# A nanobody against a Dictyostelium tetratricopeptide repeat protein

A glutamate on a helix, with leucines on one side and charged residues on the other, marked this site on a tetratricopeptide repeat protein from Dictyostelium. All structures and rankings here were computational predictions, untested by experiment.

Target sequence: MSTTNNTPTPTPTSTPQYNKPSILSPVRLLEKLSKIDEGSRENTPIPSTATLLMITGMQSIGKNQKVAGEKLTKALEAAEKNKNQEELAAALLGLGYFYITTTDYDKSIQLYNASLAIWKQIHGNDFIHLADLILDIAKIYQCQNNEVEFKKTIESYQTLFKNNNKTPPTTCG

Starting nanobody: EVQLVESGGGLVQTGDSLRLSCAASGSDISSYSMAWFRQAPGKQRELVARVYRVGFLDYADFAKVRFTISRDTAKQTVYLQMSSLRPEDTAVYYCAVREDGEWYWGQGTQVTVSS

Modelled complex:
Amino acid sequence: MSTTNNTPTPTPTSTPQYNKPSILSPVRLLEKLSKIDEGSRENTPIPSTATLLMITGMQSIGKNQKVAGEKLTKALEAAEKNKNQEELAAALLGLGYFYITTTDYDKSIQLYNASLAIWKQIHGNDFIHLADLILDIAKIYQCQNNEVEFKKTIESYQTLFKNNNKTPPTTCG
Amino acid sequence: EVQLVESGGGLVQTGDSLRLSCAASGSDISSYSMAWFRQAPGKQRELVARVYRVGFLDYADFAKVRFTISRDTAKQTVYLQMSSLRPEDTAVYYCAVREDGEWYWGQGTQVTVSS
Repeated sequence: MSTTNNTPTPTPTSTPQYNKPSILSPVRLLEKLSKIDEGSRENTPIPSTATLLMITGMQSIGKNQKVAGEKLTKALEAAEKNKNQEELAAALLGLGYFYITTTDYDKSIQLYNASLAIWKQIHGNDFIHLADLILDIAKIYQCQNNEVEFKKTIESYQTLFKNNNKTPPTTCG
Repeated sequence: EVQLVESGGGLVQTGDSLRLSCAASGSDISSYSMAWFRQAPGKQRELVARVYRVGFLDYADFAKVRFTISRDTAKQTVYLQMSSLRPEDTAVYYCAVREDGEWYWGQGTQVTVSS
């Protein structure tokens, strides 16, 4: 009767890693979601308070988590005061990602869903580049063991590709 | 300028549920972050729950499981549903609105939880 749990504790030869979902950084998501022309050198001379707080808060993740959380929370507050919907949607992703790194998936899912709603208002519901964000949302629901919302989110992902007359990549891609 | 009036407090027993209401007037609450705070005798005022303008909900650790903040923009009302109340939840509960980096408070409503 030696069979306790037959799942061995993972003991890789490398350093231990965080047990976090494979989520794209907000920088990678924003490259496709933002309408801002990143090649415009002279057209964005001074970042807004919200954008600066988001950038410096993101830079603090993994280095000083207290500072990261404080700056990203303030970025959301600043973005809520101004009327730039892209900055609001970006600040939501930044803070949501922070909560992924602290494994607070209840907070991260709220923030990611709020950001998705704004990106849909900006680009329309069938904008193909929403796909990566929707997939990240599904991964967060999976971390919560929320099968109902996971399945709904995967259906949304598949519907997005169908409505664009495209086939989704494999789940490994 | 947003004016806030709390209601729904009272004396209840351990294990009871209670719903606090915060009626807002003067401005559309959907434009603001709203919160519930509480202050027990001899203690500092502390956040219970916050709903951001975008709908993000943030709870204090003691409130995560037992309390729910919600917002009804049609009625211009913010609620705090409290369940499984304990004597340590005894406090004055304040509705608050976030404006220009500052909190603005209602007058508060007393919640007393007896054993």

Numbering ran sequentially along each chain, without an antibody scheme. That glutamate, target E80, initially met binder Y52, R53 and V54 in CDR2. Binder R50 and R98 formed salt bridges with target E77, while V54 and F56 lay against target leucines. Each variant was compared with the best design so far, called the reference.

## D58A

D58A was far inferior by the score. The CDR2 aspartate had formed a salt bridge with target K107, which alanine cannot do. No reliable complex was predicted, so the missing charge was only a possible cause.

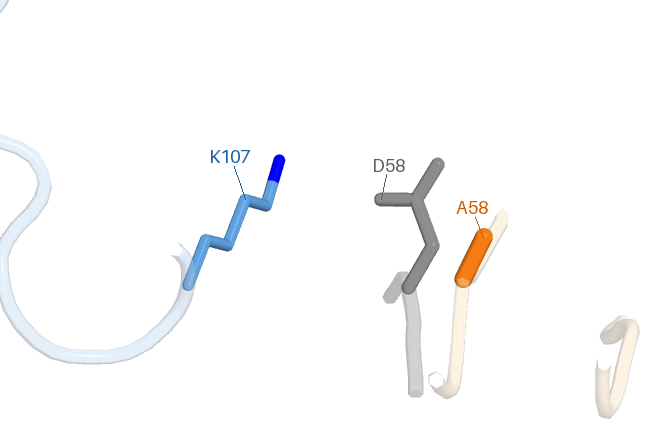
D58A near target K107, with the old side chain gray, the new one orange and target residues blue, as in all close-ups. Each close-up shows one of several predicted models, with close polar atoms joined by dashes; the discussion ignores those that don't recur across predictions.

## L57S and D58L

This pair also scored far below the reference, with no trustworthy pose. Binder L57 had rested against target Q110 and hydrogen-bonded to it through the backbone. Serine offered less packing surface, and leucine at 58 again removed the charge facing target K107.

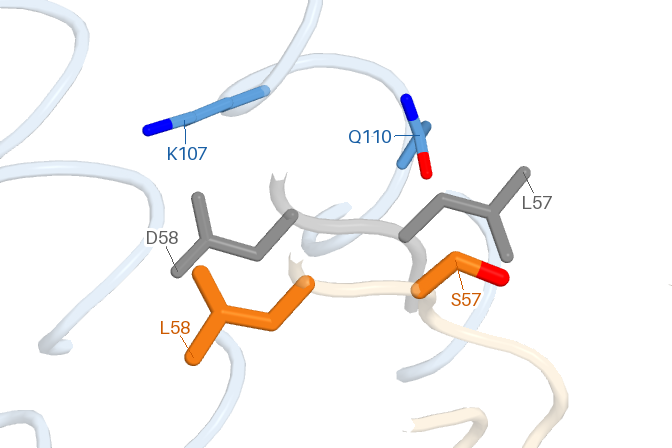
L57S and D58L with target K107 and Q110.

## R53S

R53S proved far superior and became the reference. Serine kept a backbone hydrogen bond and close contact with target E80, and bonded to its side chain where arginine had bonded to its backbone. Binder S33 gained a hydrogen bond and R50 a salt bridge to E80, while binder Y52 and V54 lost contacts with it. The smaller residue apparently let several polar groups gather around the carboxylate.

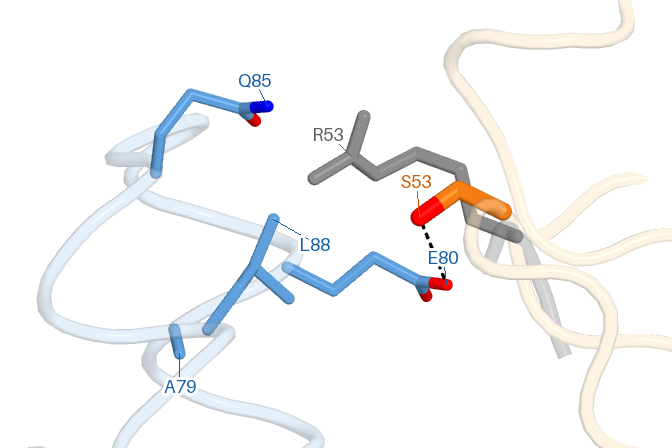
R53S with target A79, E80, Q85 and L88.

## S33Y and F56H

The score placed this variant far below the reference, and its pose was uncertain. Tyrosine in CDR1 replaced the small hydroxyl-bearing residue bonded to target E80. Histidine put a more polar ring where phenylalanine had met target K107, Q110 and L111. Either could have been responsible.

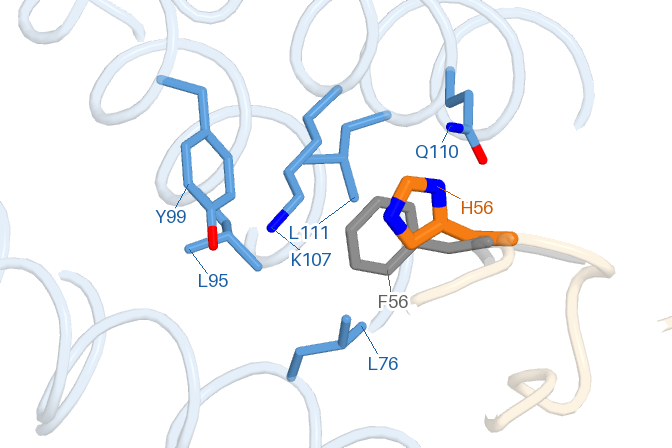
F56H, overlaid on the earlier pose, with target L76, L95, Y99, K107, Q110 and L111.

## Y52E and V54P

Together these were far inferior and yielded no dependable complex. Binder Y52 had contacted target L76, and V54 target L88 and L92. Glutamate brought negative charge near target E77 and E80, while proline may have distorted CDR2.

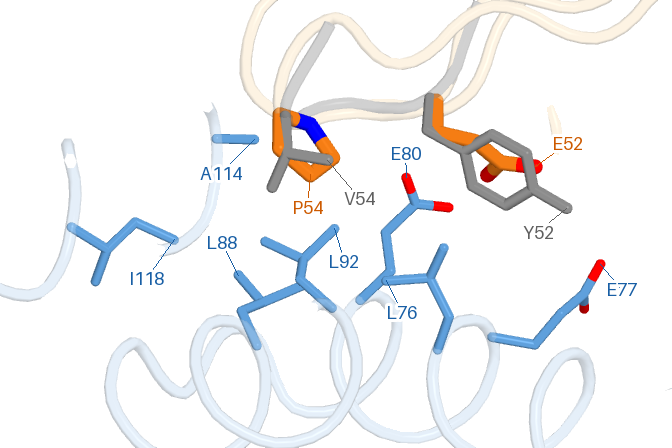
Y52E and V54P, overlaid on the earlier pose, with target L76, E77, E80, L88, L92, A114 and I118.

## Y52R and L57M

A far inferior score followed these replacements too, with the binder's placement unresolved. Arginine might have complemented the nearby glutamates, but it removed the ring against target L76. Methionine could in principle retain the backbone bond to target Q110, though its effect was not isolated.

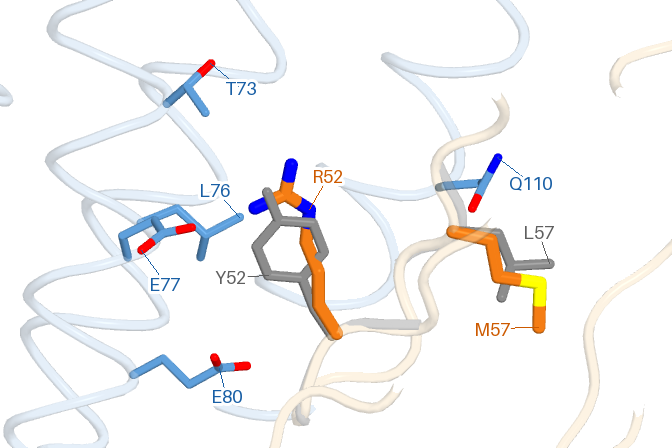
Y52R and L57M, overlaid on the earlier pose, with target T73, L76, E77, E80 and Q110.

## F56Y and D100N

This variant was superior by the score, and both replacements were kept. Tyrosine met the same target residues as phenylalanine: K107, Q110 and L111. In CDR3, asparagine only grazed target K81, as aspartate had. The contacts did not explain the gain.

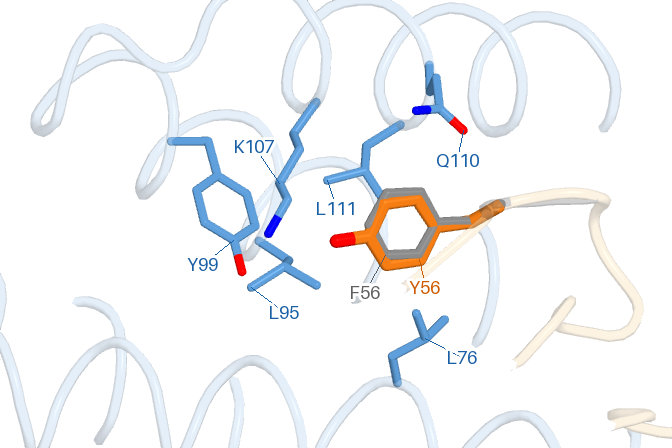
F56Y with target L76, L95, Y99, K107, Q110 and L111.

## R50Y and S53K

R50Y with S53K ranked far lower and gave no credible pose. Tyrosine could not reproduce the arginine's salt bridges to target E77 and E80. Lysine offered positive charge, but its length may have crowded the space serine had occupied beside E80.

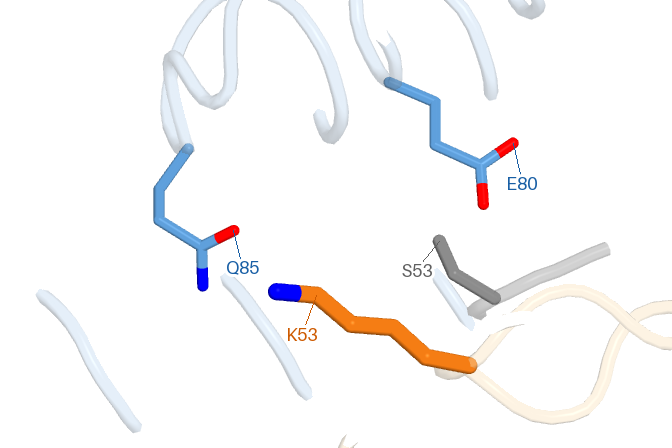
S53K with target E80 and Q85.

## V54A and L57I

The score judged this pair superior, making it the reference. Alanine still touched target L88 and L92, and isoleucine preserved the backbone bond to target Q110. With the same partners before and after, a subtly better CDR2 fit was plausible, but neither replacement could be credited alone.

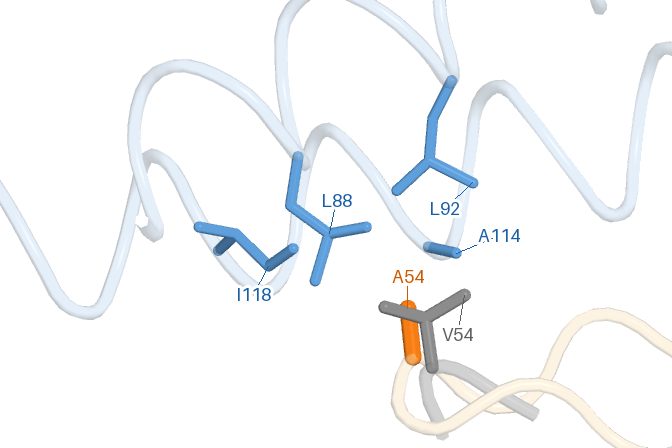
V54A with target L88, L92, A114 and I118.

## S33F and S53P

These replacements were far inferior, leaving no convincing complex. Each binder serine had bonded to target E80 through both backbone and side chain. Both hydroxyls were now gone, and proline also lacked a backbone NH, which probably dismantled much of that network.

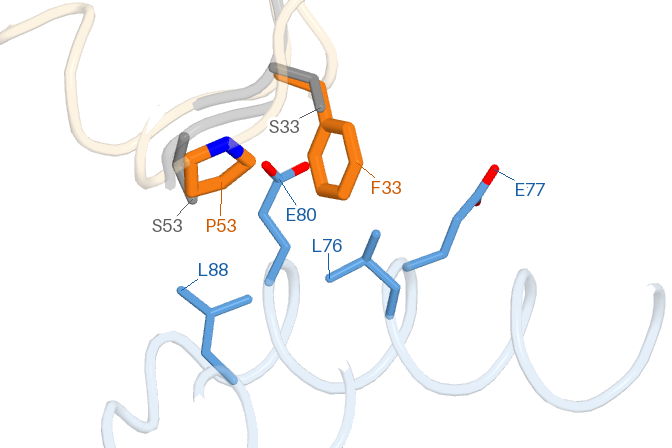
S33F and S53P, overlaid on the earlier pose, with target L76, E77, E80 and L88.

## Y32H and R98F

This combination was inferior to the reference. Histidine in CDR1, like tyrosine, only brushed target E80 and K83. Phenylalanine in CDR3 lay against target E77 without the arginine's salt bridge. Binder R50 also lost its bridge to E80, and Y56 a contact with target L76, although Y52 now touched E80. Poorer charge pairing seemed the likeliest cause.

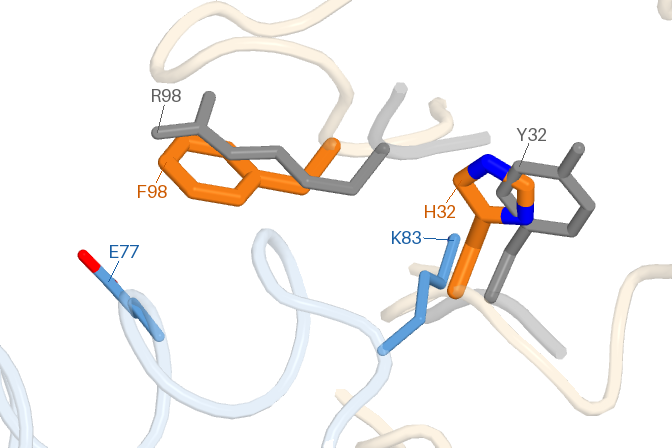
Y32H and R98F with target E77 and K83.

## S33L and G101E

By the score, this variant was far inferior, and no pose was reliable. Leucine removed the hydroxyl bonded to target E80. Binder G101 had scarcely reached target K81; glutamate there might have attracted the lysine, but also restricted CDR3 and added charge near an acidic patch.

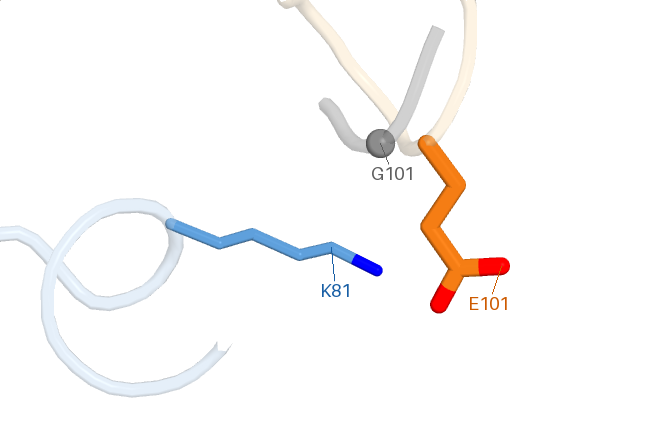
G101E, overlaid on the earlier pose, with target K81.

## Y56R

Y56R alone fell far below the reference, without a well-defined complex. The tyrosine ring had lain against target L76, Q110 and L111. A positive charge among leucines and near target K107 was probably a poor match.

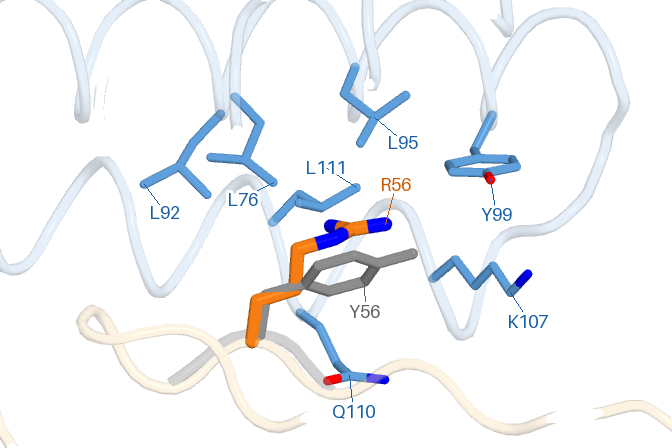
Y56R, overlaid on the earlier pose, with target L76, L92, L95, Y99, K107, Q110 and L111.

## Y52W

Y52W earned a superior score and was carried forward. Tyrosine had touched target L76, whereas the larger indole spanned T73, L76 and E77, suggesting that broader coverage of the helix helped. Binder Y56 lost contact with L76, and D58 its bridge to target K107. That bridge was therefore dispensable in this design.

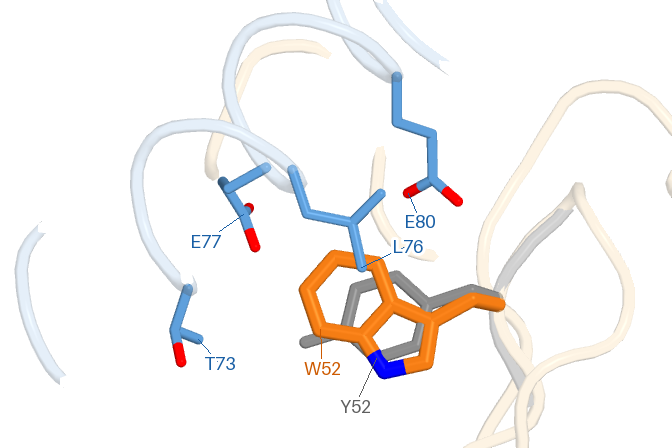
Y52W with target T73, L76, E77 and E80.

## Y56M

Methionine at 56 was inferior by the score. It retained target Q110 and L111 and reached L76 and L92, but left K107. Binder S33 lost its backbone bond to target E80, and W52 its contact with target T73. A flat ring may have positioned the loops better than a flexible chain.

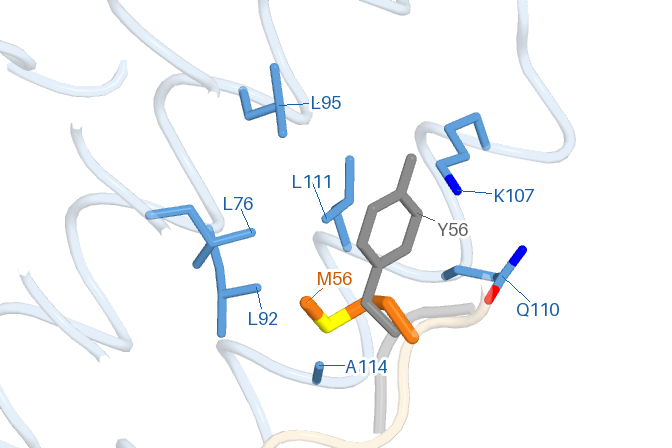
Y56M with target L76, L92, L95, K107, Q110, L111 and A114.

## S53R and I57K

This pair scored as far inferior. Arginine kept the backbone bond to target E80 and reached target Q85, but the serine's side-chain bond to E80 disappeared, as did the backbone bond from binder S33. Lysine still bonded to target Q110 through the backbone, and binder D58 regained target K107. The decline fitted the earlier advantage of serine at 53, although lysine may have contributed.

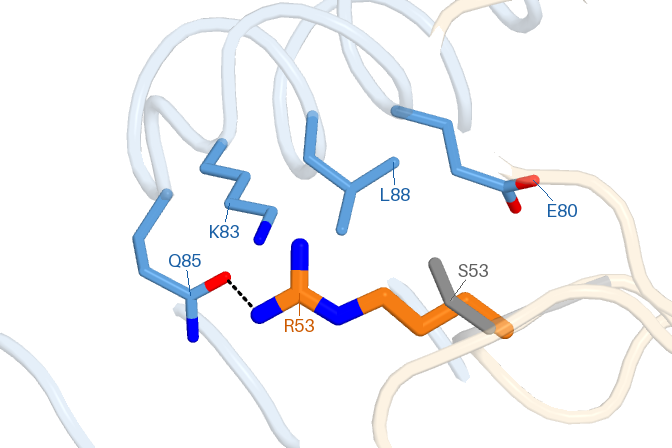
S53R with target E80, K83, Q85 and L88.

## What the predictions favored

The best design carried Y52W, R53S, V54A, F56Y, L57I and D100N. It was far superior to the start by the score, and its interface was predicted with confidence.

Final nanobody: EVQLVESGGGLVQTGDSLRLSCAASGSDISSYSMAWFRQAPGKQRELVARVWSAGYIDYADFAKVRFTISRDTAKQTVYLQMSSLRPEDTAVYYCAVRENGEWYWGQGTQVTVSS

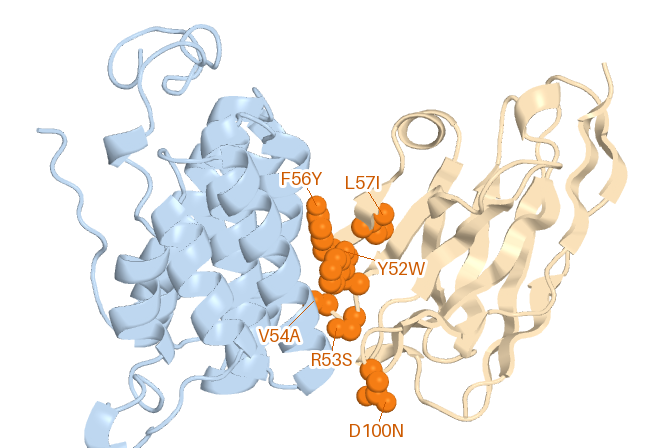
The final complex, with the target pale blue, the binder pale orange and side chains differing from the start as orange spheres.

The predictions favored small hydrogen-bonding residues around target E80, supplied by binder serines 33 and 53. Binder arginines supplied the countercharge, R50 to target E77 and E80, and R98 to E77. The nonpolar surface suited aromatic rings: tryptophan at binder 52 over target T73 and L76, and tyrosine at 56 against K107, Q110 and L111. Alanine sufficed at binder 54 beside target L92, while isoleucine at 57 held target Q110 through its backbone.

Designs fared worse with bulky residues at binder 33 or 53, charge at 52, or either arginine removed, though most of that evidence came from paired replacements. Single replacements argued against arginine at 53, arginine or methionine at 56, and alanine at 58, where aspartate remained the safer choice even without a persistent salt bridge.